# Designing an antibody Fv against a Streptomyces I36 protein

The target is a peptidase inhibitor family I36 protein from Streptomyces platensis. The site combines strands and loops, presenting aromatic side chains, charged groups and exposed backbone.

Target sequence: MGRRAPAVPGLRRAGPAQHGSVTVQRAPANCPRTYLCVYPKTNFRGTPKKVRSNNQNLKPCGGAFKYPLSAYNNGSQCSVTVYEKPNYRGGHAKLNRGTGWRFIGSNLMTIYSNKWCVR

Starting Fv: VH: QVQLQESGPGLVKPSETLSLTCTVSGYSTDDVINLGWIRQPPGKGLEWIGSIGEYGSTIYNPSLKTRVTISVDTSKNQFSLKLSSVTAADTAVYYCARNGTKNKGWQPDEPNEEAIWGQGTMVTVSS VL: QSALTQPPSASGSPGQSVTISCTGTSSDIGYDRYVSWYQQHPGKAPKLMIYEDKKRPSGVPDRFSGSKSGNTASLTVSGLQAEDEADYYCSSIGWDKSYVFGGGTKLTVL

Here is the predicted structure of the unmutated complex.
């Protein structure tokens, strides 16, 4: 009798995320709840810089804020808007809660300020 | 359809500033675009000069950084390249290229399966 | 001098397969950075053939394939046709978001 590790087979498992469009996305293990995590590598790899509040100026922190390549919003309630310049200025992008950018190209060069819950 | 067109003088004297404009047309409100400048000396390979995001953030090739300025005029959908103190080594075809496409979801990492290059403009540096 | 190393030339007969290498460093290709490949015919702007290491844009034949391992990316052109004769460039984005191109490979179809 074949049997199963029951619920699994096939596939269960929300299928492979090869196309990226129908995956159930889980927060990266190194991104604690309540944090925005900003990574120095694609696909949430490397040691992230972590942010849990609004920050007017992340430029002195350097690291992945200077050259962000991926990011994940593991916040509890809101989207987070990130800005290329301090003080919520310059280019910006909004990252919905429970989602991430697997690759951040040159259309968002830096993340030097962030604000939660911007509509 | 997004289109890119380079324009500017085809001849520049040594020690002067090379100045080019890239005009972008066919933008969609859903597009997020960065723009790069690339050059190719006759018979040689491609060299990235620098890139600028839609909101003005720049990054430059370290070998050219002290001589390069890239800027954007969003009211005219125009990007510019200025390369100062040119020499004959700066003779090349200059391209602007878009290396980013906005897909649904407004993510800054959208795939660029339709990288779009301008046709290129030849700039000769000669006395 | 290019930061990514490609062979200056490659060749094959019609119907054969050719692989062009692109070797970088642990700071770019080996640091999990995406590689793109461009085809350039004489007098034309480069055309994107492969992005994100192995994805093909619409309209690019599936006989063009990309792969990556360690610090090296590869473009394989199978079923060579005369129209594949062109220069091929790899590119990558560095850890500082700068771009680099390989020196180019002239592919000749014999």
């Amino acid at each position: 009798m074949g049997r199963r590790a029951p619920a699994v087979p096939g596939l269960r498992r929300a299928g492979p995320a090869q196309h990226g469009s129908v995956t159930v996305q889980r927060a990266p293990a190194n991104c604690p709840r309540t944090y925005l995590c900003v990574y120095p590598k694609t696909n949430f790899r490397g040691t992230p810089k972590k942010v849990r509040s609004n920050n007017q100026n992340l430029k002195p922190c350097g690291g992945a804020f200077k050259y962000p390549l991926s990011a994940y919003n593991n916040g509890s309630q809101c989207s987070v808007t990130v800005y290329e310049k301090p003080n919520y200025r310059g280019g910006h992008a909004k990252l919905n809660r429970g989602t991430g950018w697997r690759f951040i190209g040159s259309n968002l060069m830096t993340i030097y300020s962030n604000k939660w819950c911007v509509r | 359809q997004v289109q890119l067109q380079e324009s500017g003088p085809g001849l520049v004297k040594p020690s002067e500033t090379l100045s080019l404009t890239c005009t972008v047309s066919g933008y969609s409100t859903d597009d997020v675009i960065n723009l790069g400048w690339i050059r190719q000396p006759p018979g040689k390979g491609l060299e990235w000069i620098g890139s600028i995001g839609e909101y003005g953030s720049t990054i430059y090739n370290p070998s050219l950084k002290t001589r390069v300025t890239i800027s954007v005029d969003t009211s005219k959908n125009q990007f510019s390249l200025k390369l100062s103190s040119v020499t004959a080594a700066d003779t090349a075809v200059y391209y602007c290229a878009r290396n980013g496409t906005k897909n649904k979801g407004w993510q800054p990492d959208e795939p660029n399966e339709e990288a779009i290059w301008g046709q290129g403009t030849m700039v000769t540096v000669s006395s | 001098q290019s930061a990514l190393t490609q062979p200056p030339s490659a060749s094959g007969s019609p119907g054969q397969s050719v692989t062009i290498s692109c070797t970088g460093t642990s700071s770019d290709i080996g640091y999990d950075r995406y590689v793109s490949w461009y085809q350039q015919h004489p007098g034309k702007a480069p055309k994107l053939m492969i992005y994100e290491d192995k994805k093909r844009p619409s309209g690019v034949p599936d006989r063009f394939s990309g792969s990556k391992s360690g610090n090296t990316a590869s473009l394989t052109v199978s079923g060579l046709q005369a129209e594949d004769e062109a220069d091929y460039y790899c590119s990558s984005i560095g850890w500082d978001k700068s771009y680099v191109f390989g020196g180019g490979t002239k592919l000749t179809v014999l």

Binder residues carry H: for the heavy chain or L: for the light chain, and target residues have no prefix. Numbering runs sequentially along each chain and follows no antibody scheme. All structures and binding effects here are computed, and however plausible, none has been measured.

## H:S57T

In CDR-H2, H:S57 hydrogen-bonds to E84 and rests against M109. What does an extra methyl group do?

The mutant is about level with the start by the score and is not kept. In a shifted pose, threonine still touches M109 but loses the E84 bond, suggesting that this bond is dispensable here.

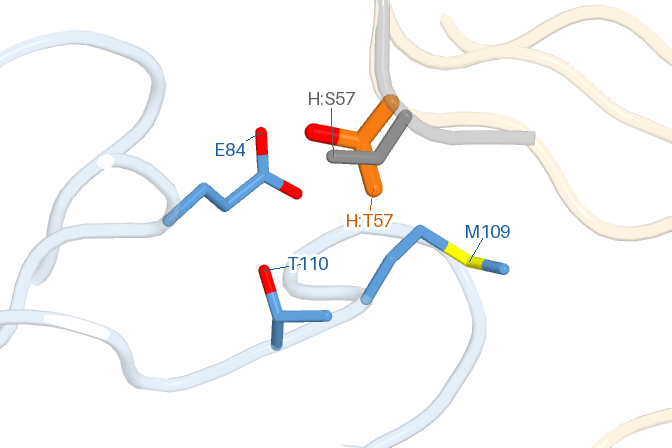
H:S57T near E84, M109 and T110, with the old side chain gray, the new one orange and target residues blue. Only one of the repeated predictions is pictured each time, with dashes for its possible hydrogen bonds; some don't hold up in repeat predictions, and the text doesn't count them.

## H:T58E

Neighboring H:T58 has no steady target contact. Does a negative charge here matter?

Predicted binding is essentially unchanged, so the start remains the running best. Although the pose moves, glutamate also finds no partner.

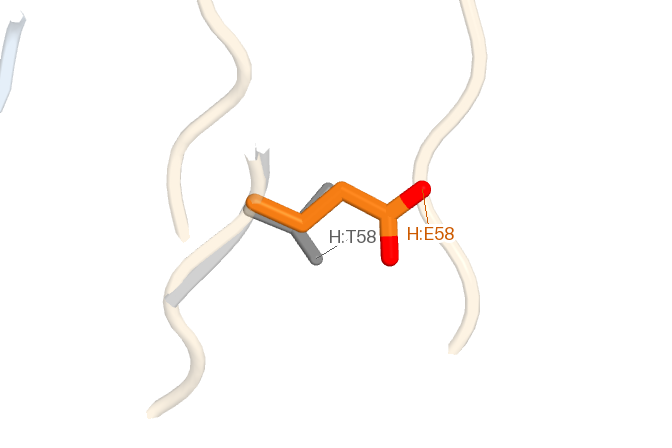
H:T58E, with no target residue close enough to draw.

## H:P108D

H:P108 in CDR-H3 lies against W101 and L108. What happens when aspartate replaces its ring?

This mutant is superior by the score and becomes the running best. The backbone of H:D108 bonds to R102, and in the shifted pose H:G100 bonds to S106 while H:N103 meets W101 and I104. Removing proline may free the loop to settle differently.

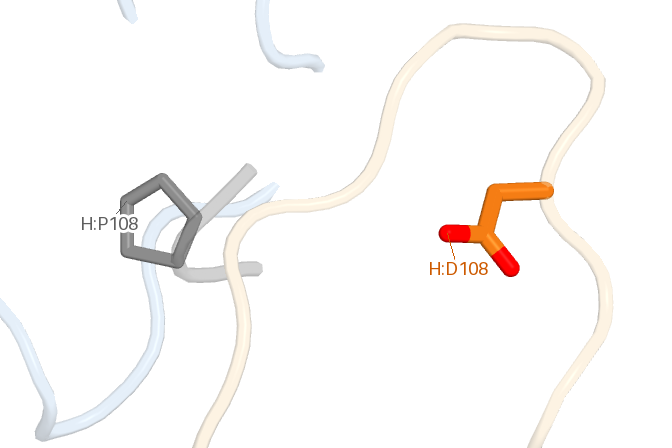
H:P108D, with no target residue within drawing range.

## H:Y55F/H:T101G/H:N103Q

H:Y55 touches G91, and H:T101 grazes G105 through N107. H:N103 contacts W101 and I104 and bonds to the G105 backbone. How do these three substitutions fare?

A much weaker binder is expected. H:F55 retains G91, but H:G101 makes no steady contact and H:Q103 bonds to N107 instead. Backbone bonds to S106 and R102 disappear, suggesting a disturbed CDR-H3.

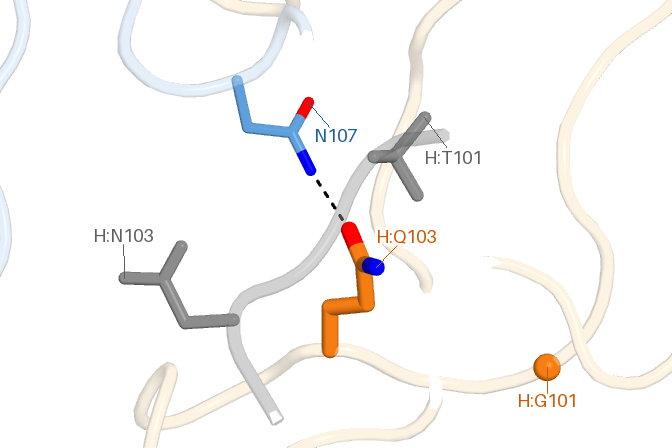
H:N103Q and H:T101G beside N107.

## H:N103Q/H:K104S/H:W106Y/L:Y34F

H:N103 again starts against W101 and I104, H:K104 pairs backbones with R102 and F103, and H:W106 touches Q25. L:Y34 contacts T42 and F103 and bonds to N43 and R102. What follows from changing all four?

The mutant is far inferior by the score, and no reliable pose emerges. Both mutants containing H:N103Q do badly, but neither isolates it.

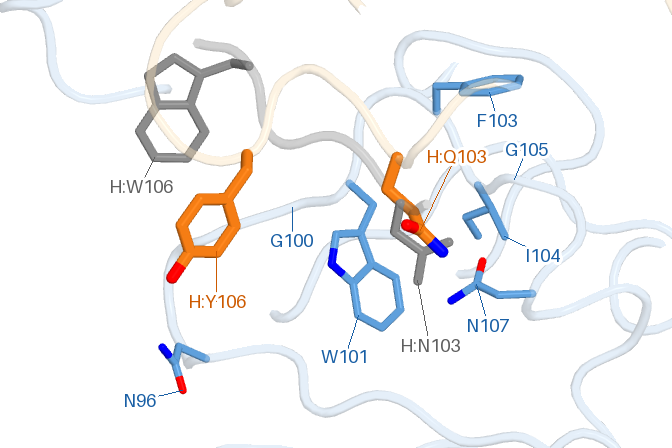
H:W106Y and H:N103Q overlaid on the earlier pose, near W101, F103, I104 and N107.

## H:E110D/L:D32S/L:R33N

H:E110 has no steady partner. In CDR-L1, L:D32 touches K41, bonds to T42 and forms a salt bridge with R45, while L:R33 bonds to the P40 backbone and leans on L69. What do shorter side chains bring?

The result is expected to be a much stronger binder and becomes the running best. Yet L:S32 only brushes K41, T42 and R45, L:N33 grazes T42, and H:D110 remains unpartnered. H:K104 no longer sits near the like charge of R102, which may help, but the contacts do not explain so large a gain.

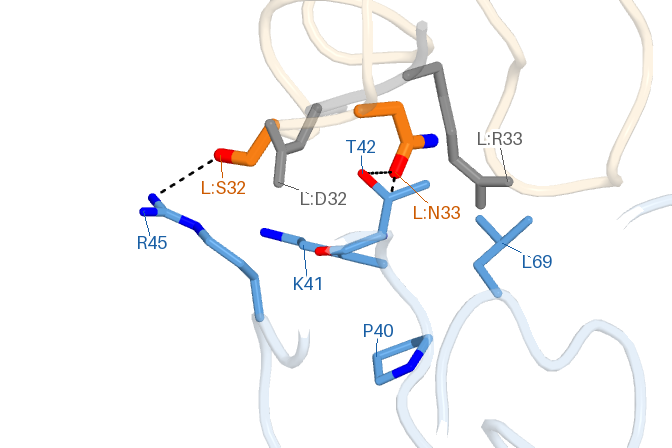
L:D32S and L:R33N with P40, K41, T42, R45 and L69.

## H:T58N/H:D110M/H:P111D/L:E52S

H:T58 skims M109, H:D110 and H:P111 lack steady contacts, and L:E52 in CDR-L2 forms a salt bridge with R102. How does this combination compare?

By the score it is far inferior. H:N58 still skims M109, and the other three hold nothing steadily. The lost salt bridge is a plausible cause, though H:N103 also leaves W101 as the pose shifts.

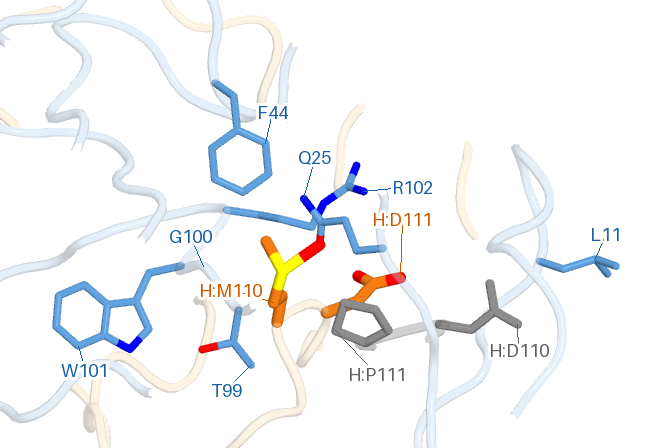
H:D110M and H:P111D near Q25, F44, W101 and R102.

## H:E54N/H:G105D/L:Y31L

H:E54 lightly touches N107, as H:G105 does G100 and W101. L:Y31 lies against P40 and K41 and bonds to the P40 backbone. Which way does binding move?

The mutant is expected to be a far weaker binder. H:N54 loses contact, the H:D105 backbone bonds to R102, and L:L31 turns to T42 and R45. These new contacts may not repay the loss of tyrosine's fit or glycine's flexibility.

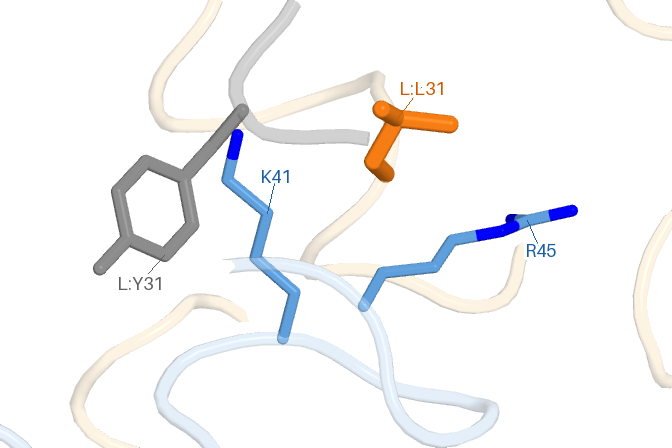
L:Y31L beside K41 and R45.

## L:D96K

L:D96 in CDR-L3 rests on Y67. What does reversing its charge do?

The substitution is inferior by the score. Lysine still meets Y67, and CDR-H3 even gains backbone bonds to N107 and R102, so the contacts offer no explanation. Added positive charge may suit this rather basic site poorly.

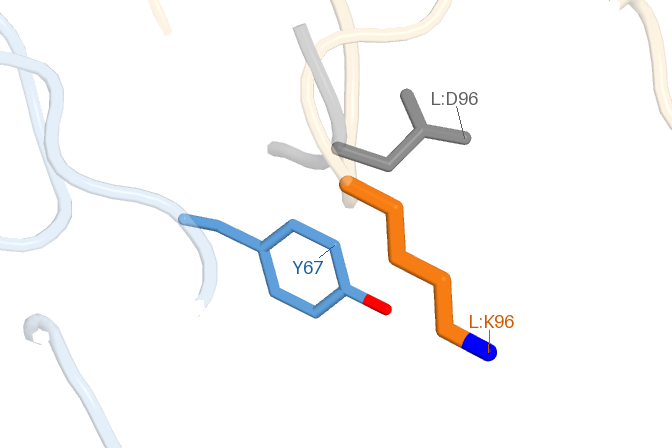
L:D96K next to Y67.

## L:N33L

L:N33 only just reaches T42. How does a hydrophobic residue of similar size perform?

It is expected to give a weaker binder, although leucine gains contact with L69. The original arginine also touched L69, so reaching it from here seems to bring no advantage.

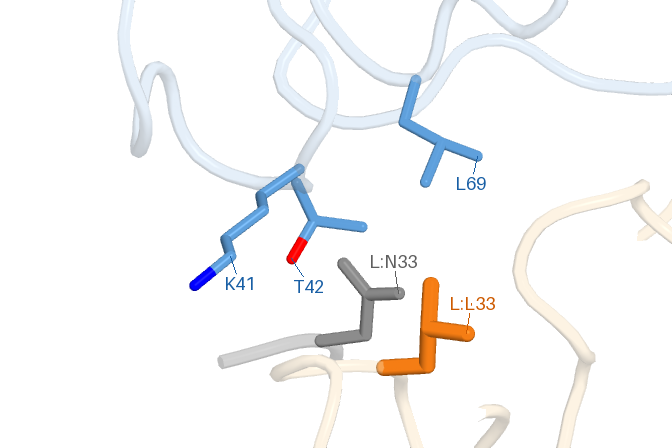
L:N33L with K41, T42 and L69.

## H:I52N/H:G53L/H:W106H

H:I52 and H:G53 both graze S106, the glycine also brushes N107, and H:W106 lies against Q25. What is the effect of replacing them together?

This mutant is far inferior by the score and cannot be placed with confidence. Leucine might crowd the S106 loop, though the other substitutions could equally be responsible.

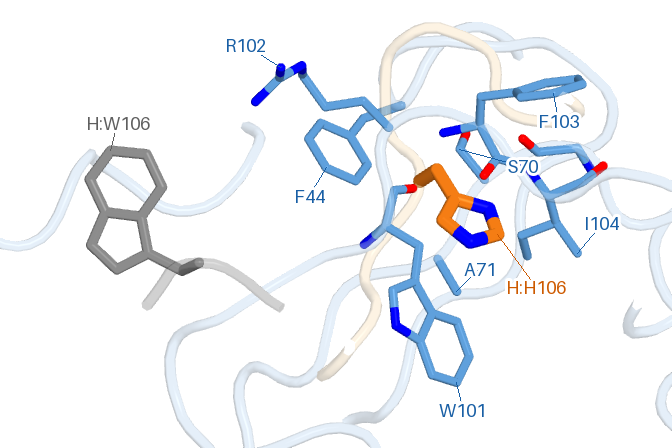
H:W106H overlaid on the earlier pose, near F44, W101, R102 and F103.

## L:E52K

L:E52 pairs with R102 in the running best. What if it alone becomes lysine?

A far weaker binder is expected. The pose shifts and lysine finds no steady partner. Together with the mutant containing L:E52S, this suggests that the salt bridge anchors the light chain.

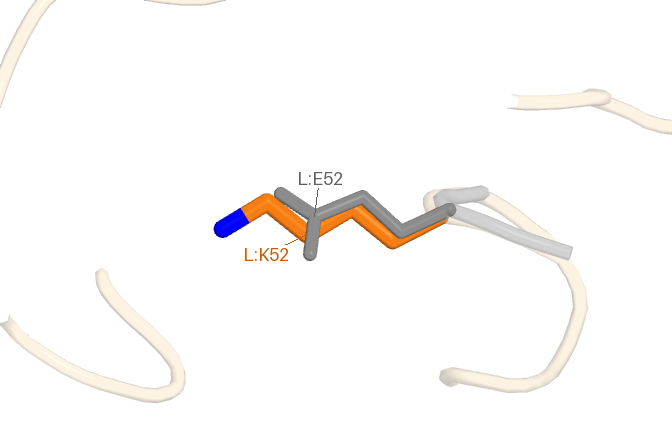
L:E52K, with no target residue near enough to show.

## H:Y55D/L:N33D/L:D96E

H:Y55 covers G91, L:N33 brushes T42, and L:D96 touches Y67. How does a more acidic binder fare?

It is far inferior by the score, with no dependable pose. One possibility is that H:D55 gives up ring packing while bringing negative charge near E84.

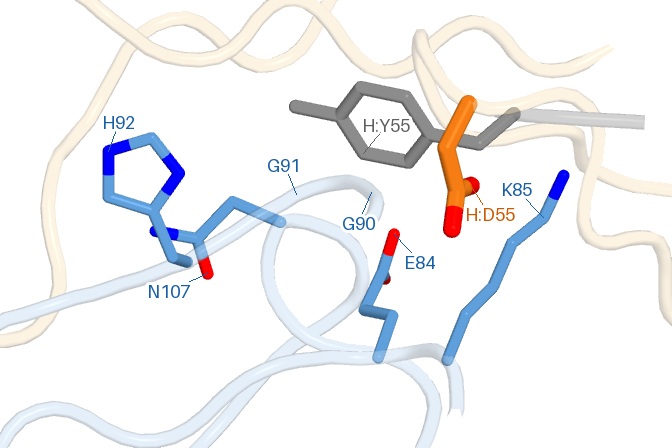
H:Y55D among E84, K85, G91 and H92.

## H:N34Y/H:Y55K/L:I93L/L:D96S

H:N34 in CDR-H1 bonds to N107, while H:Y55, L:I93 and L:D96 touch G91, F103 and Y67 respectively. What comes of these four substitutions?

The mutant is expected to be a much weaker binder. In a shifted pose, H:Y34 lies against S106 and N107 without the hydrogen bond, and the others keep their partners. Bulk at H:34 or loss of the H:55 ring may be the cost.

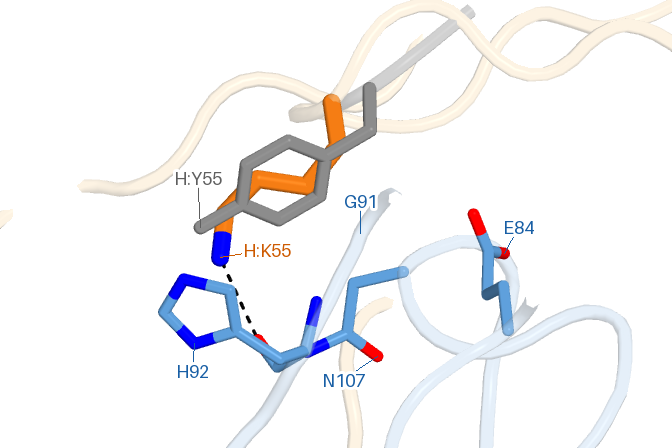
H:Y55K near E84, G91, H92 and N107.

## H:E54Q/H:W106N/L:N33F/L:W95L

H:E54 grazes N107 and L:N33 grazes T42, while H:W106 rests on Q25 and L:W95 on Y67. What happens when two aromatic residues go and another arrives?

The result is far inferior by the score. H:Q54 loses contact, H:N106 bonds to Q25 and meets F44, and L:F33 reaches L69, as leucine did. L:L95 only skims Y67 and nearby residues, so lost aromatic packing may contribute.

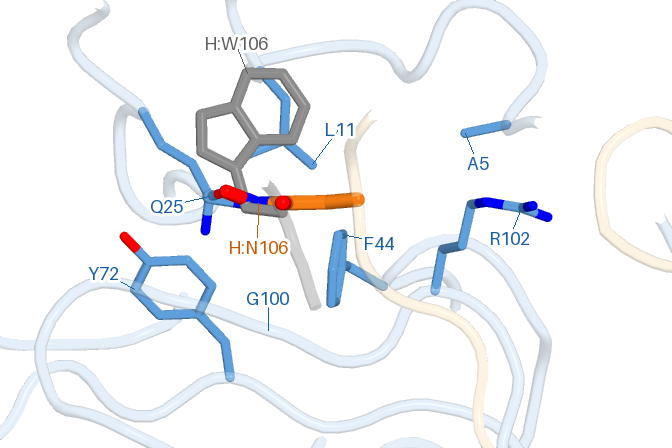
H:W106N with Q25, F44, Y72 and R102.

## H:V32F/H:N34S/H:Y55F/L:Y34W

H:V32 now lacks steady contact, H:N34 bonds to N107, and H:Y55 touches G91. L:Y34 contacts T42 and F103 and bonds to N43. How does this set compare?

It is superior by the score and becomes the running best. H:F32 brushes N107, H:S34 bonds to S106, H:F55 covers both G91 and H92, and L:W34 keeps T42 and F103 without the N43 bond. The shifted pose adds backbone bonds from H:G53 to S106 and from L:S32 to R45. A closer fit around S106 may help, though no substitution can be credited alone.

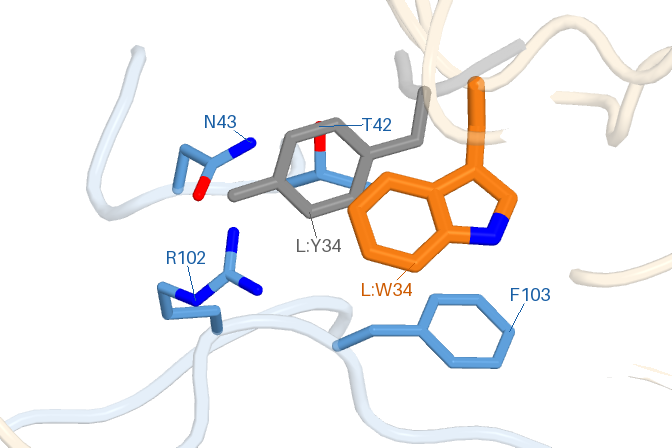
L:Y34W with T42, N43, R102 and F103.

## H:I33Y/H:F55Y/L:S32D/L:K97G

H:I33 grazes N107, H:F55 covers G91 and H92, and the L:S32 backbone bonds to T42 and R45. L:K97 lies among Y67, L69 and M109, bonding to the backbones of P68, I104, G105 and L108. What do two reversions and two new substitutions produce?

A far weaker binder is expected, and its pose is uncertain. Glycine cannot replace lysine's network of bonds, which is the likeliest cause, although it is not tested separately.

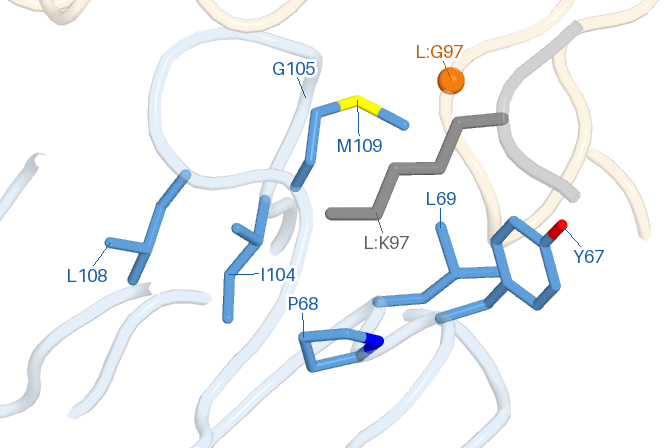
L:K97G overlaid on the earlier pose, among Y67, P68, I104, G105 and L108.

## The resulting design

The overall best carries H:V32F/H:N34S/H:Y55F/H:P108D/H:E110D/L:D32S/L:R33N/L:Y34W. It is expected to be a much stronger binder than the start, and its interface is modelled with confidence.

Final Fv: VH: QVQLQESGPGLVKPSETLSLTCTVSGYSTDDFISLGWIRQPPGKGLEWIGSIGEFGSTIYNPSLKTRVTISVDTSKNQFSLKLSSVTAADTAVYYCARNGTKNKGWQDDDPNEEAIWGQGTMVTVSS VL: QSALTQPPSASGSPGQSVTISCTGTSSDIGYSNWVSWYQQHPGKAPKLMIYEDKKRPSGVPDRFSGSKSGNTASLTVSGLQAEDEADYYCSSIGWDKSYVFGGGTKLTVL

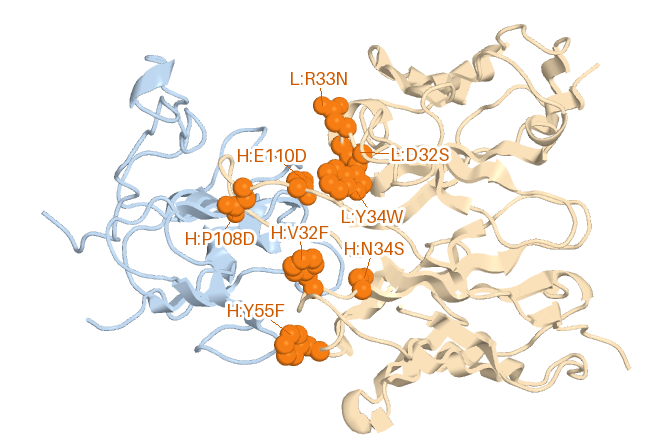
The final complex, with the target pale blue, the binder pale orange and side chains that differ from the start as orange spheres.

## What the target wants

The predictions favor lysine at L:97, where it bonds to a cluster of target backbone groups, and an acid at L:52 facing R102. In the final model, H:D110 also forms a salt bridge with R102.

Around these anchors, the favored design places aromatic rings: L:Y31 on P40 and K41, L:W34 on T42 and F103, L:W95 on Y67, H:F55 on G91 and H92, and H:W106 on A27, P28 and F44. Small residues at H:34 and H:53 bond to S106, small polar ones suit L:32 and L:33, and aspartate is preferred to proline at H:108.

Single substitutions argue against lysine at L:52 or L:96 and leucine at L:33. Combined mutants warn, less specifically, against removing the L:K97 side chain or replacing the interface rings with nonaromatic residues. An added contact alone is no assurance of stronger predicted binding.